Design review of a minibinder against a bacterial LysM domain-containing protein

Target sequence: MSAKAKYQAVLDLGQQLGIRDGDVSEDSGVLKIKGEANTQYEKDIIWDKIKQIGGERPSDIKANITVADESVYHRHVVKSGESLSKIAKHYYGDAMKYNKIFDANTNILNNPDVIHPEQVLVIPKI

Starting binder sequence: SPLTPEERREKQIAVFSRHLLRRIDRAQANGDEAEARRAADVLEALLDMIEGGATPDELLAFLRREMDVTEEQIRRMRRRMASRDDDDDDD

The two are predicted to dock like this:
Amino acid sequence: MSAKAKYQAVLDLGQQLGIRDGDVSEDSGVLKIKGEANTQYEKDIIWDKIKQIGGERPSDIKANITVADESVYHRHVVKSGESLSKIAKHYYGDAMKYNKIFDANTNILNNPDVIHPEQVLVIPKI
Amino acid sequence: SPLTPEERREKQIAVFSRHLLRRIDRAQANGDEAEARRAADVLEALLDMIEGGATPDELLAFLRREMDVTEEQIRRMRRRMASRDDDDDDD
Repeated sequence: MSAKAKYQAVLDLGQQLGIRDGDVSEDSGVLKIKGEANTQYEKDIIWDKIKQIGGERPSDIKANITVADESVYHRHVVKSGESLSKIAKHYYGDAMKYNKIFDANTNILNNPDVIHPEQVLVIPKI
Repeated sequence: SPLTPEERREKQIAVFSRHLLRRIDRAQANGDEAEARRAADVLEALLDMIEGGATPDELLAFLRREMDVTEEQIRRMRRRMASRDDDDDDD
């Protein structure tokens, strides 16, 4: 199995996440990928997938993913059924950090218990 | 006009988020991380129940079992879940 075949799920995820200026090559069994993620979240998601497939420090893939907007962790489009605590759990692993998200979005949120689908929330770095 | 299914779900989420986020904040202010974690777990469970189609009565029964709530709080929450308008404006 080639490194490209082994890591195909990484390449598919990159397209799904909107990674720009992508380049993929393979040399001597090492898959080399590069591109630009919108935010750190997309870069982290790509690396999580790489490690899921290749382990903690895989030697058969090298990724050079830059980040276009380093001012935030991510910009989240609210989905039906979400609350700030659920969103905080997803991005920070801790639902109790919901007010970090609220405080970053007071331009569109009046209180932390009411959010609506299609709102775009800044997810701050913490 | 009656709430659409989507409006009802959003209202249920808002009602329980309001209650449980206040409990989390109070517990954290008191340094009680175990209570804050418990309240967060209860909120997560309620959100899962809402996605699964639980009725208002099932949601309130779960909350009553897991948290110390008064009957007045239960009545107020039931009204809020059923109404497009927030009745708290009259209180």

Nothing was measured in a lab: the structures were predicted by a model, and each effect was judged from its assessment of the interface.

1. The first step made S17M in the binder's first helix and E33A in its second. The model could not place the starting design reliably on the target, so neither Ser17 nor Glu33 had known partners. The calculation disfavored the pair, and it was dropped. The variant's placement was also uncertain, leaving no contacts to explain the result.

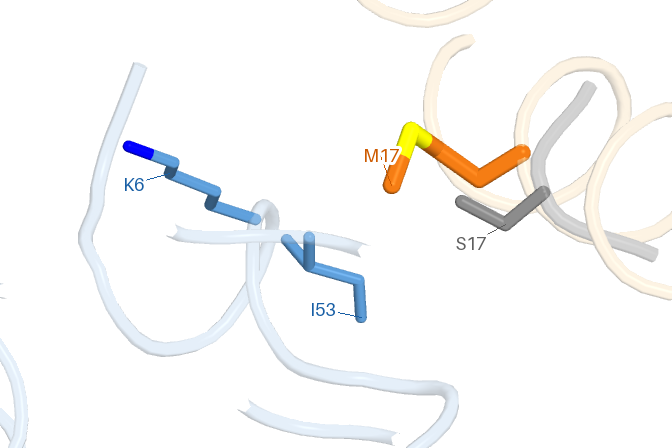
S17M is shown with target Lys6 and Ile53, the old binder laid onto the new pose, with the old side chain gray, the new one orange and target residues blue. Dashes in these pictures mark polar contacts in a single prediction; the text counts only contacts that most of the models share.

2. E6T and R18N replaced two charged residues of the binder's first helix, Glu6 and Arg18, neither with a defined contact. Computed binding went down, and the starting sequence remained the working design. The smaller, neutral side chains brought no dependable pose, so the cause stayed unclear.

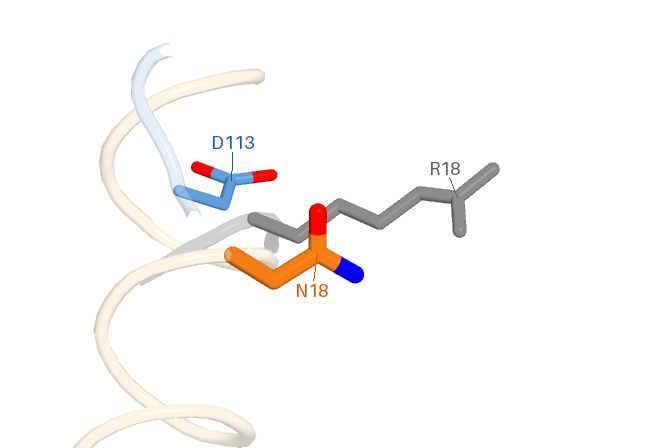
R18N is shown with target Asp113.

3. D25R reversed the charge at binder Asp25, a first-helix residue whose partners were likewise unknown. This edit was expected to hurt and was not kept. Because it came alone, it showed a predicted preference for aspartate over arginine here, though there was no trustworthy structure to say why.

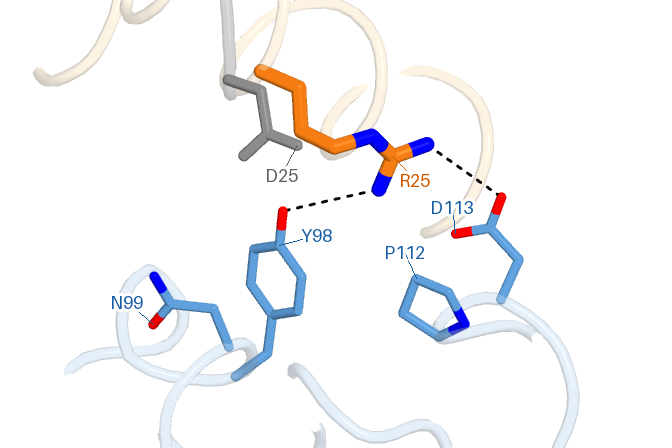
D25R is shown with target Tyr98, Asn99, Pro112 and Asp113.

4. K11R, I13R and S17T changed Lys11, Ile13 and Ser17 along the binder's still unplaced first helix. By the model, the variant was less likely to bind, and it was set aside. Its position on the target was unresolved, and the three effects could not be separated.

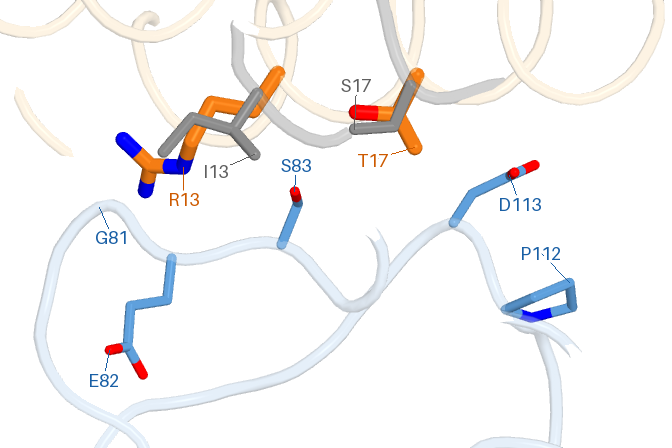
I13R and S17T are shown with target Gly81, Glu82, Ser83, Pro112 and Asp113.

5. A14R and D25N put a long, positive side chain at binder Ala14 and removed the charge of Asp25, both first-helix residues without assignable contacts. Computed binding fell, so neither edit was retained. No reliable pose emerged. Both variants lacking Asp25 had now fared worse, which hinted that its acid group was useful, although A14R could have been responsible here.

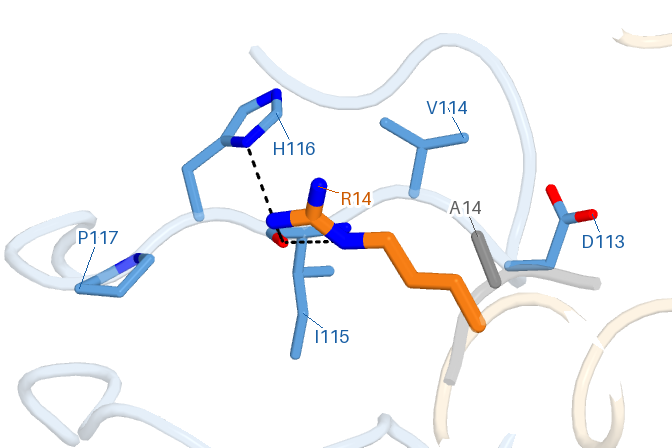
A14R is shown with the target stretch from Asp113 to Pro117.

6. E10Q exchanged binder Glu10, in the first helix and with no established partner, for an amide of similar size. Computed binding was essentially unchanged, and the working design kept its glutamate. The complex remained too uncertain to reveal what Gln10 touched.

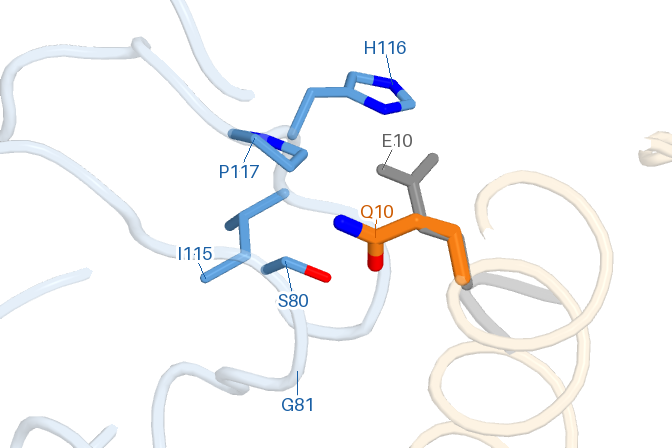
E10Q is shown with target Ser80, Gly81, Ile115, His116 and Pro117.

7. R9K swapped one positive side chain for another at binder Arg9, a first-helix residue with no known contacts. The calculation favored the edit, and it entered the working design. The binder now took a credible pose, with Lys9 just brushing Ser80 and Gly81 in a target loop. Lysine may have fitted beside that loop more easily than arginine's broad tip, but such light contact did not fully explain the gain.

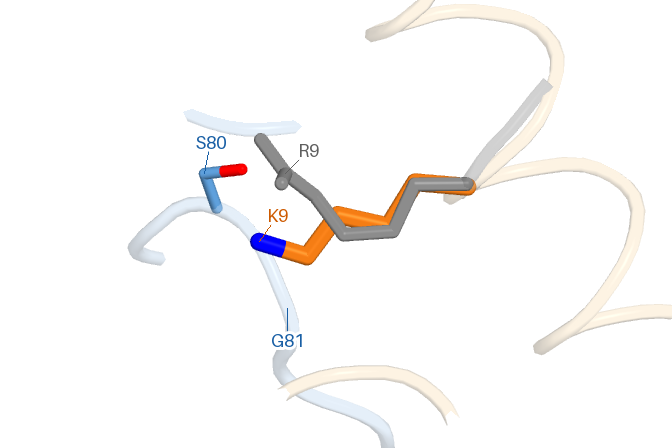
R9K is shown with target Ser80 and Gly81.

8. E6H replaced binder Glu6, which hydrogen-bonded to target Ser80 from near the start of the first helix. The model made this variant less likely to bind, and Glu6 stayed. With histidine, the pose became uncertain again. A shorter, stiffer side chain may have been unable to reach the serine, a reading compatible with the earlier decline of the pair containing E6T.

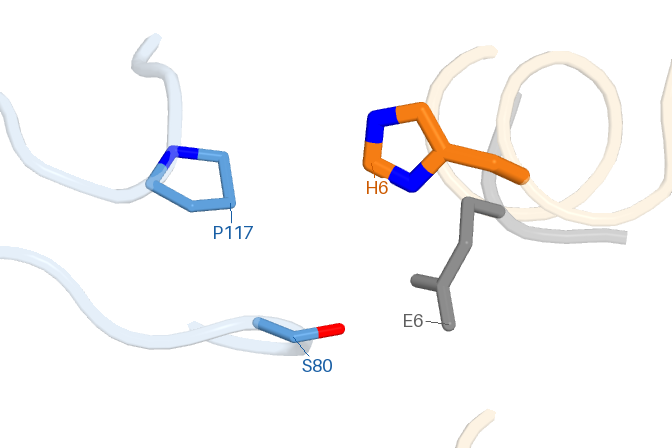
E6H is shown with target Ser80 and Pro117.

9. K9R, L21K and I24R all fell in the binder's first helix. Lys9 had grazed target Ser80 and Gly81, Leu21 had rested against target Tyr98 and Pro112, and Ile24 had lain against target Met96. Computed binding dropped sharply, and the edits were discarded. The variant had no reliable pose. Placing charges against aromatic and nonpolar groups was a plausible cause, but the step also undid the favored R9K, so no one edit could take the blame.

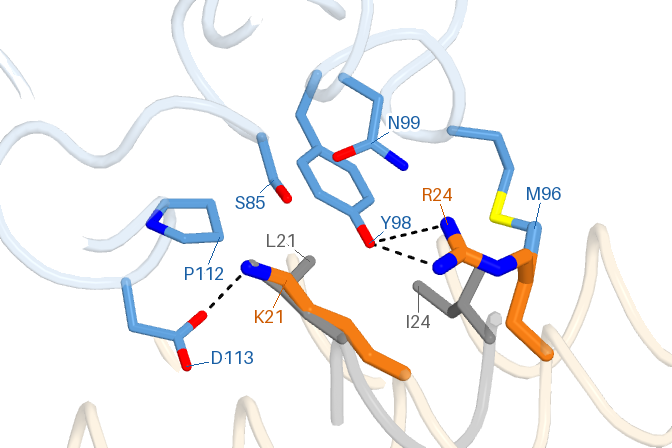
L21K and I24R are shown with target Ser85, Met96, Tyr98, Asn99, Pro112 and Asp113.

10. S17N and L21Y altered binder residues one turn apart in the first helix. Ser17 had sat against target Asp113, and Leu21 against target Tyr98 and Pro112. The pair was strongly favored by the calculation and was carried forward. Asn17 stayed against target Asp113 and added a hydrogen bond to its backbone. Tyr21 kept leucine's partners, extended its packing to target Ser85 and Asp113, and hydrogen-bonded to the Ser85 backbone, while its own backbone bonded to target Tyr98. Binder Glu10 meanwhile lost a hydrogen bond to target His116 and contact with Pro117. The gain probably came from larger side chains that covered more surface and paired with exposed backbone groups, though neither edit was tested alone.

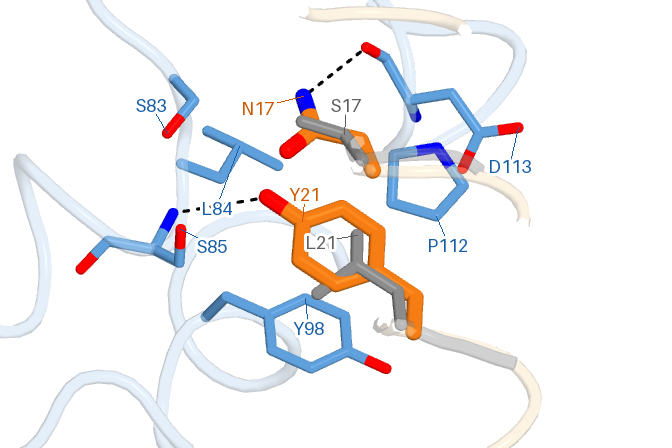
L21Y and S17N are shown with target Ser83, Leu84, Ser85, Tyr98, Pro112 and Asp113.

11. R18I in the binder's first helix came with A36V and R37Q in its second. Arg18 had leaned on target Asp113, Ala36 had skimmed target Met96, and Arg37 had both contacted Met96 and formed a salt bridge with target Asp94. The combination was expected to hurt badly and was not adopted. The model could no longer settle on a pose. Removing two positive residues beside target aspartates offered a likely reason, although valine's poor fit in helices could also have contributed.

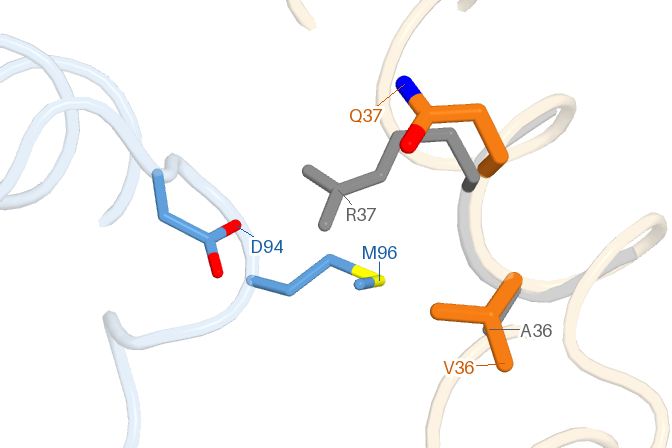
R37Q and A36V are shown with target Asp94 and Met96, the variant laid onto the earlier design's pose.

12. L47H changed binder Leu47, which made only glancing contact with target Ser83 and Ser85 from the second helix. By the model, the variant was about as likely to bind as the working design, which was left unchanged. His47 touched the same serines just as lightly, and binder Tyr21 gained a hydrogen bond to target Ser85. Position 47 seemed peripheral enough to accept either residue, and the extra bond brought no evident benefit.

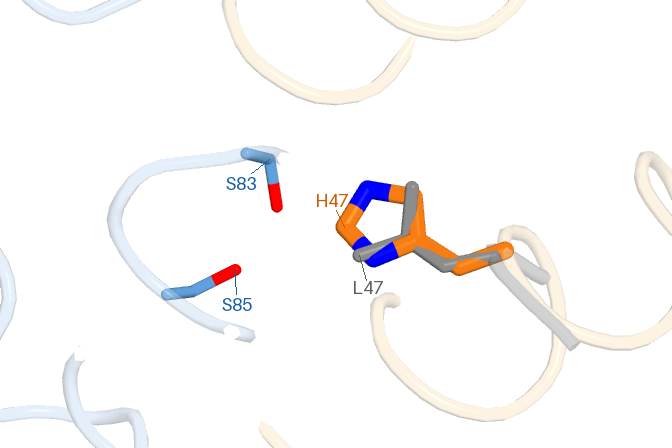
L47H is shown with target Ser83 and Ser85.

13. I13R in the binder's first helix was combined with A45R and L47H in its second. Ile13 had rested on target Gly81, Ala45 had lacked any consistent partner, and Leu47 had brushed target Ser83 and Ser85. Computed binding went up, and all three edits joined the working design. Each new residue had much the same contacts as its predecessor. Elsewhere, binder Asn17 gained a hydrogen bond to target Ser83, binder Tyr21 gained bonds to target Ser85 and the Leu84 backbone, and binder Ala40 lost its packing against target Met96. A small shift in seating may have improved the central hydrogen bonds. Since L47H alone had been neutral, the gain probably required at least one of the arginines.

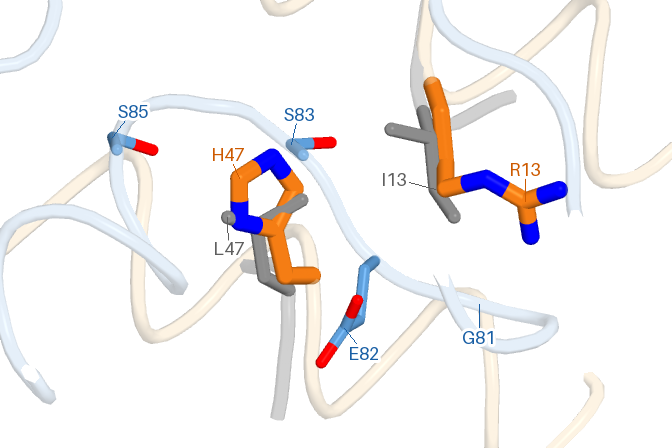
I13R and L47H are shown with target Gly81, Glu82, Ser83 and Ser85.

14. E33D, E44I and E51Q replaced three glutamates in the binder's second helix. Glu44 had lain against target Lys89 in a salt bridge, while Glu33 and Glu51 had only grazed target Met96 and Gly81, respectively. The calculation disfavored the set, and the glutamates stayed. Ile44 contacted target Ser85, Lys86, Lys89 and Ala95 but could not pair charges. Binder His47 gained a hydrogen bond to target Ser83, and binder Asp48 a salt bridge with target Lys86, while the bonds from binder Asn17 to Ser83 and from Tyr21 to the target Leu84 backbone disappeared. The new contacts apparently did not make up for those bonds and the original salt bridge, though no edit was isolated.

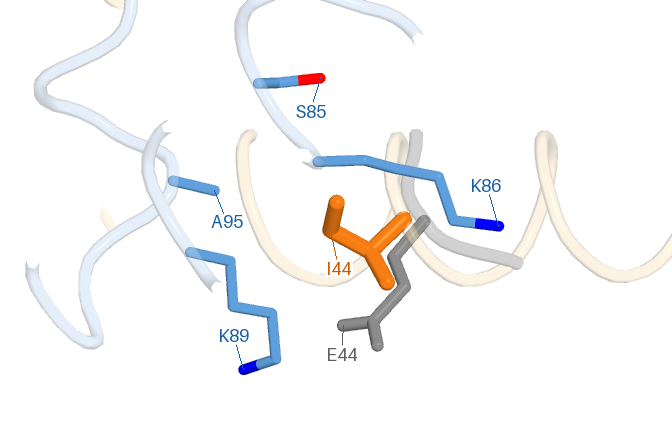
E44I is shown with target Ser85, Lys86, Lys89 and Ala95.

15. I24V and A36D changed two binder neighbors of target Met96: Ile24 had pressed against it from the first helix, and Ala36 had just reached it from the second. The variant was far less likely to bind, by the model, and was dropped. No dependable pose remained. Shortening the isoleucine may have weakened the packing around the methionine, and the aspartate may have put an unwelcome charge beside it.

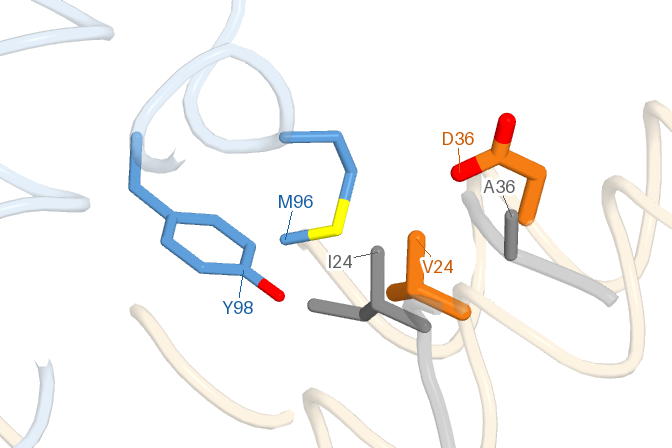
I24V and A36D are shown with target Met96 and Tyr98.

16. E33F, R37G and L43S all lay in the binder's second helix. Arg37 had paired with target Asp94 and rested on Met96, while Glu33 and Leu43 had faint contact with target Met96 and Ser85, respectively. Computed binding fell steeply, and the working design was retained. Phe33 and Ser43 remained marginal contacts, and Gly37 had no salt bridge and hardly reached Met96. The bonds gained and lost elsewhere in step 14 changed in the same way, and binder Arg18 also lost its packing against target Asp113. Losing Arg37 was a likely contributor, as in step 11, but both steps included other edits, and glycine and serine could also have destabilized the helix.

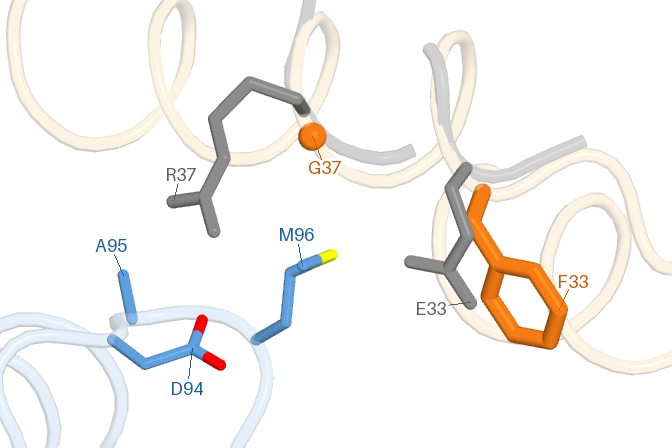
R37G and E33F are shown with target Asp94, Ala95 and Met96.

The best design overall came from step 13 and carried R9K, I13R, S17N, L21Y, A45R and L47H. By the model, it was far more likely to bind than the start, and its interface was predicted with confidence.

Final binder sequence: SPLTPEERKEKQRAVFNRHLYRRIDRAQANGDEAEARRAADVLERLHDMIEGGATPDELLAFLRREMDVTEEQIRRMRRRMASRDDDDDDD

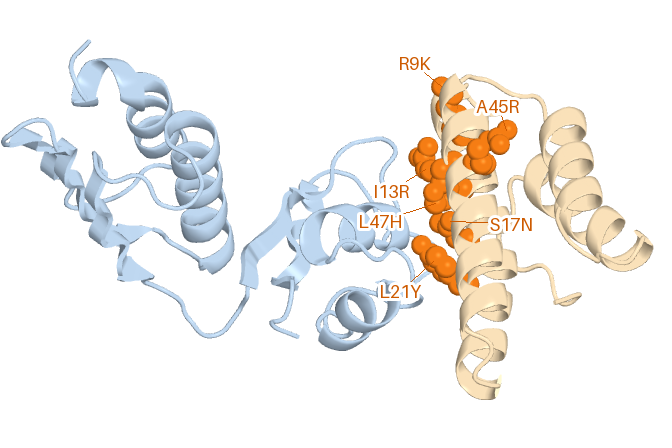
The whole final complex is shown with the target pale blue, the binder pale orange and the side chains that differ from the start as orange spheres.

The predictions favored a binder that combined packing with hydrogen bonds to the target's backbone. At the center, binder Tyr21 laid its ring against target Tyr98 and Pro112 while bonding to Leu84 and Ser85, and the amide of binder Asn17 linked target Ser83 and Asp113. Next to them, target Met96 was covered by the nonpolar binder Ile24 and the long side chain of Arg37.

Around that center, the favored design matched charges, with binder Arg37 facing target Asp94, binder Glu44 facing target Lys89, and binder Arg18 lying on target Asp113. Binder Asp25 hydrogen-bonded to target Tyr98, and binder Arg13 rested on target Gly81. Binder Glu10 again bonded to target His116, although step 10 suggested that this bond was dispensable. Lysine was preferred to arginine at binder position 9, while position 47 accepted leucine or histidine.

Single edits argued against histidine at binder position 6 and arginine at 25. With less certainty, since the edits came in groups, the predictions also disfavored charges at 21, 24 or 36, a shorter side chain at 24, loss of the arginines at 18 and 37, and trading the Glu44 salt bridge for broader nonpolar contact.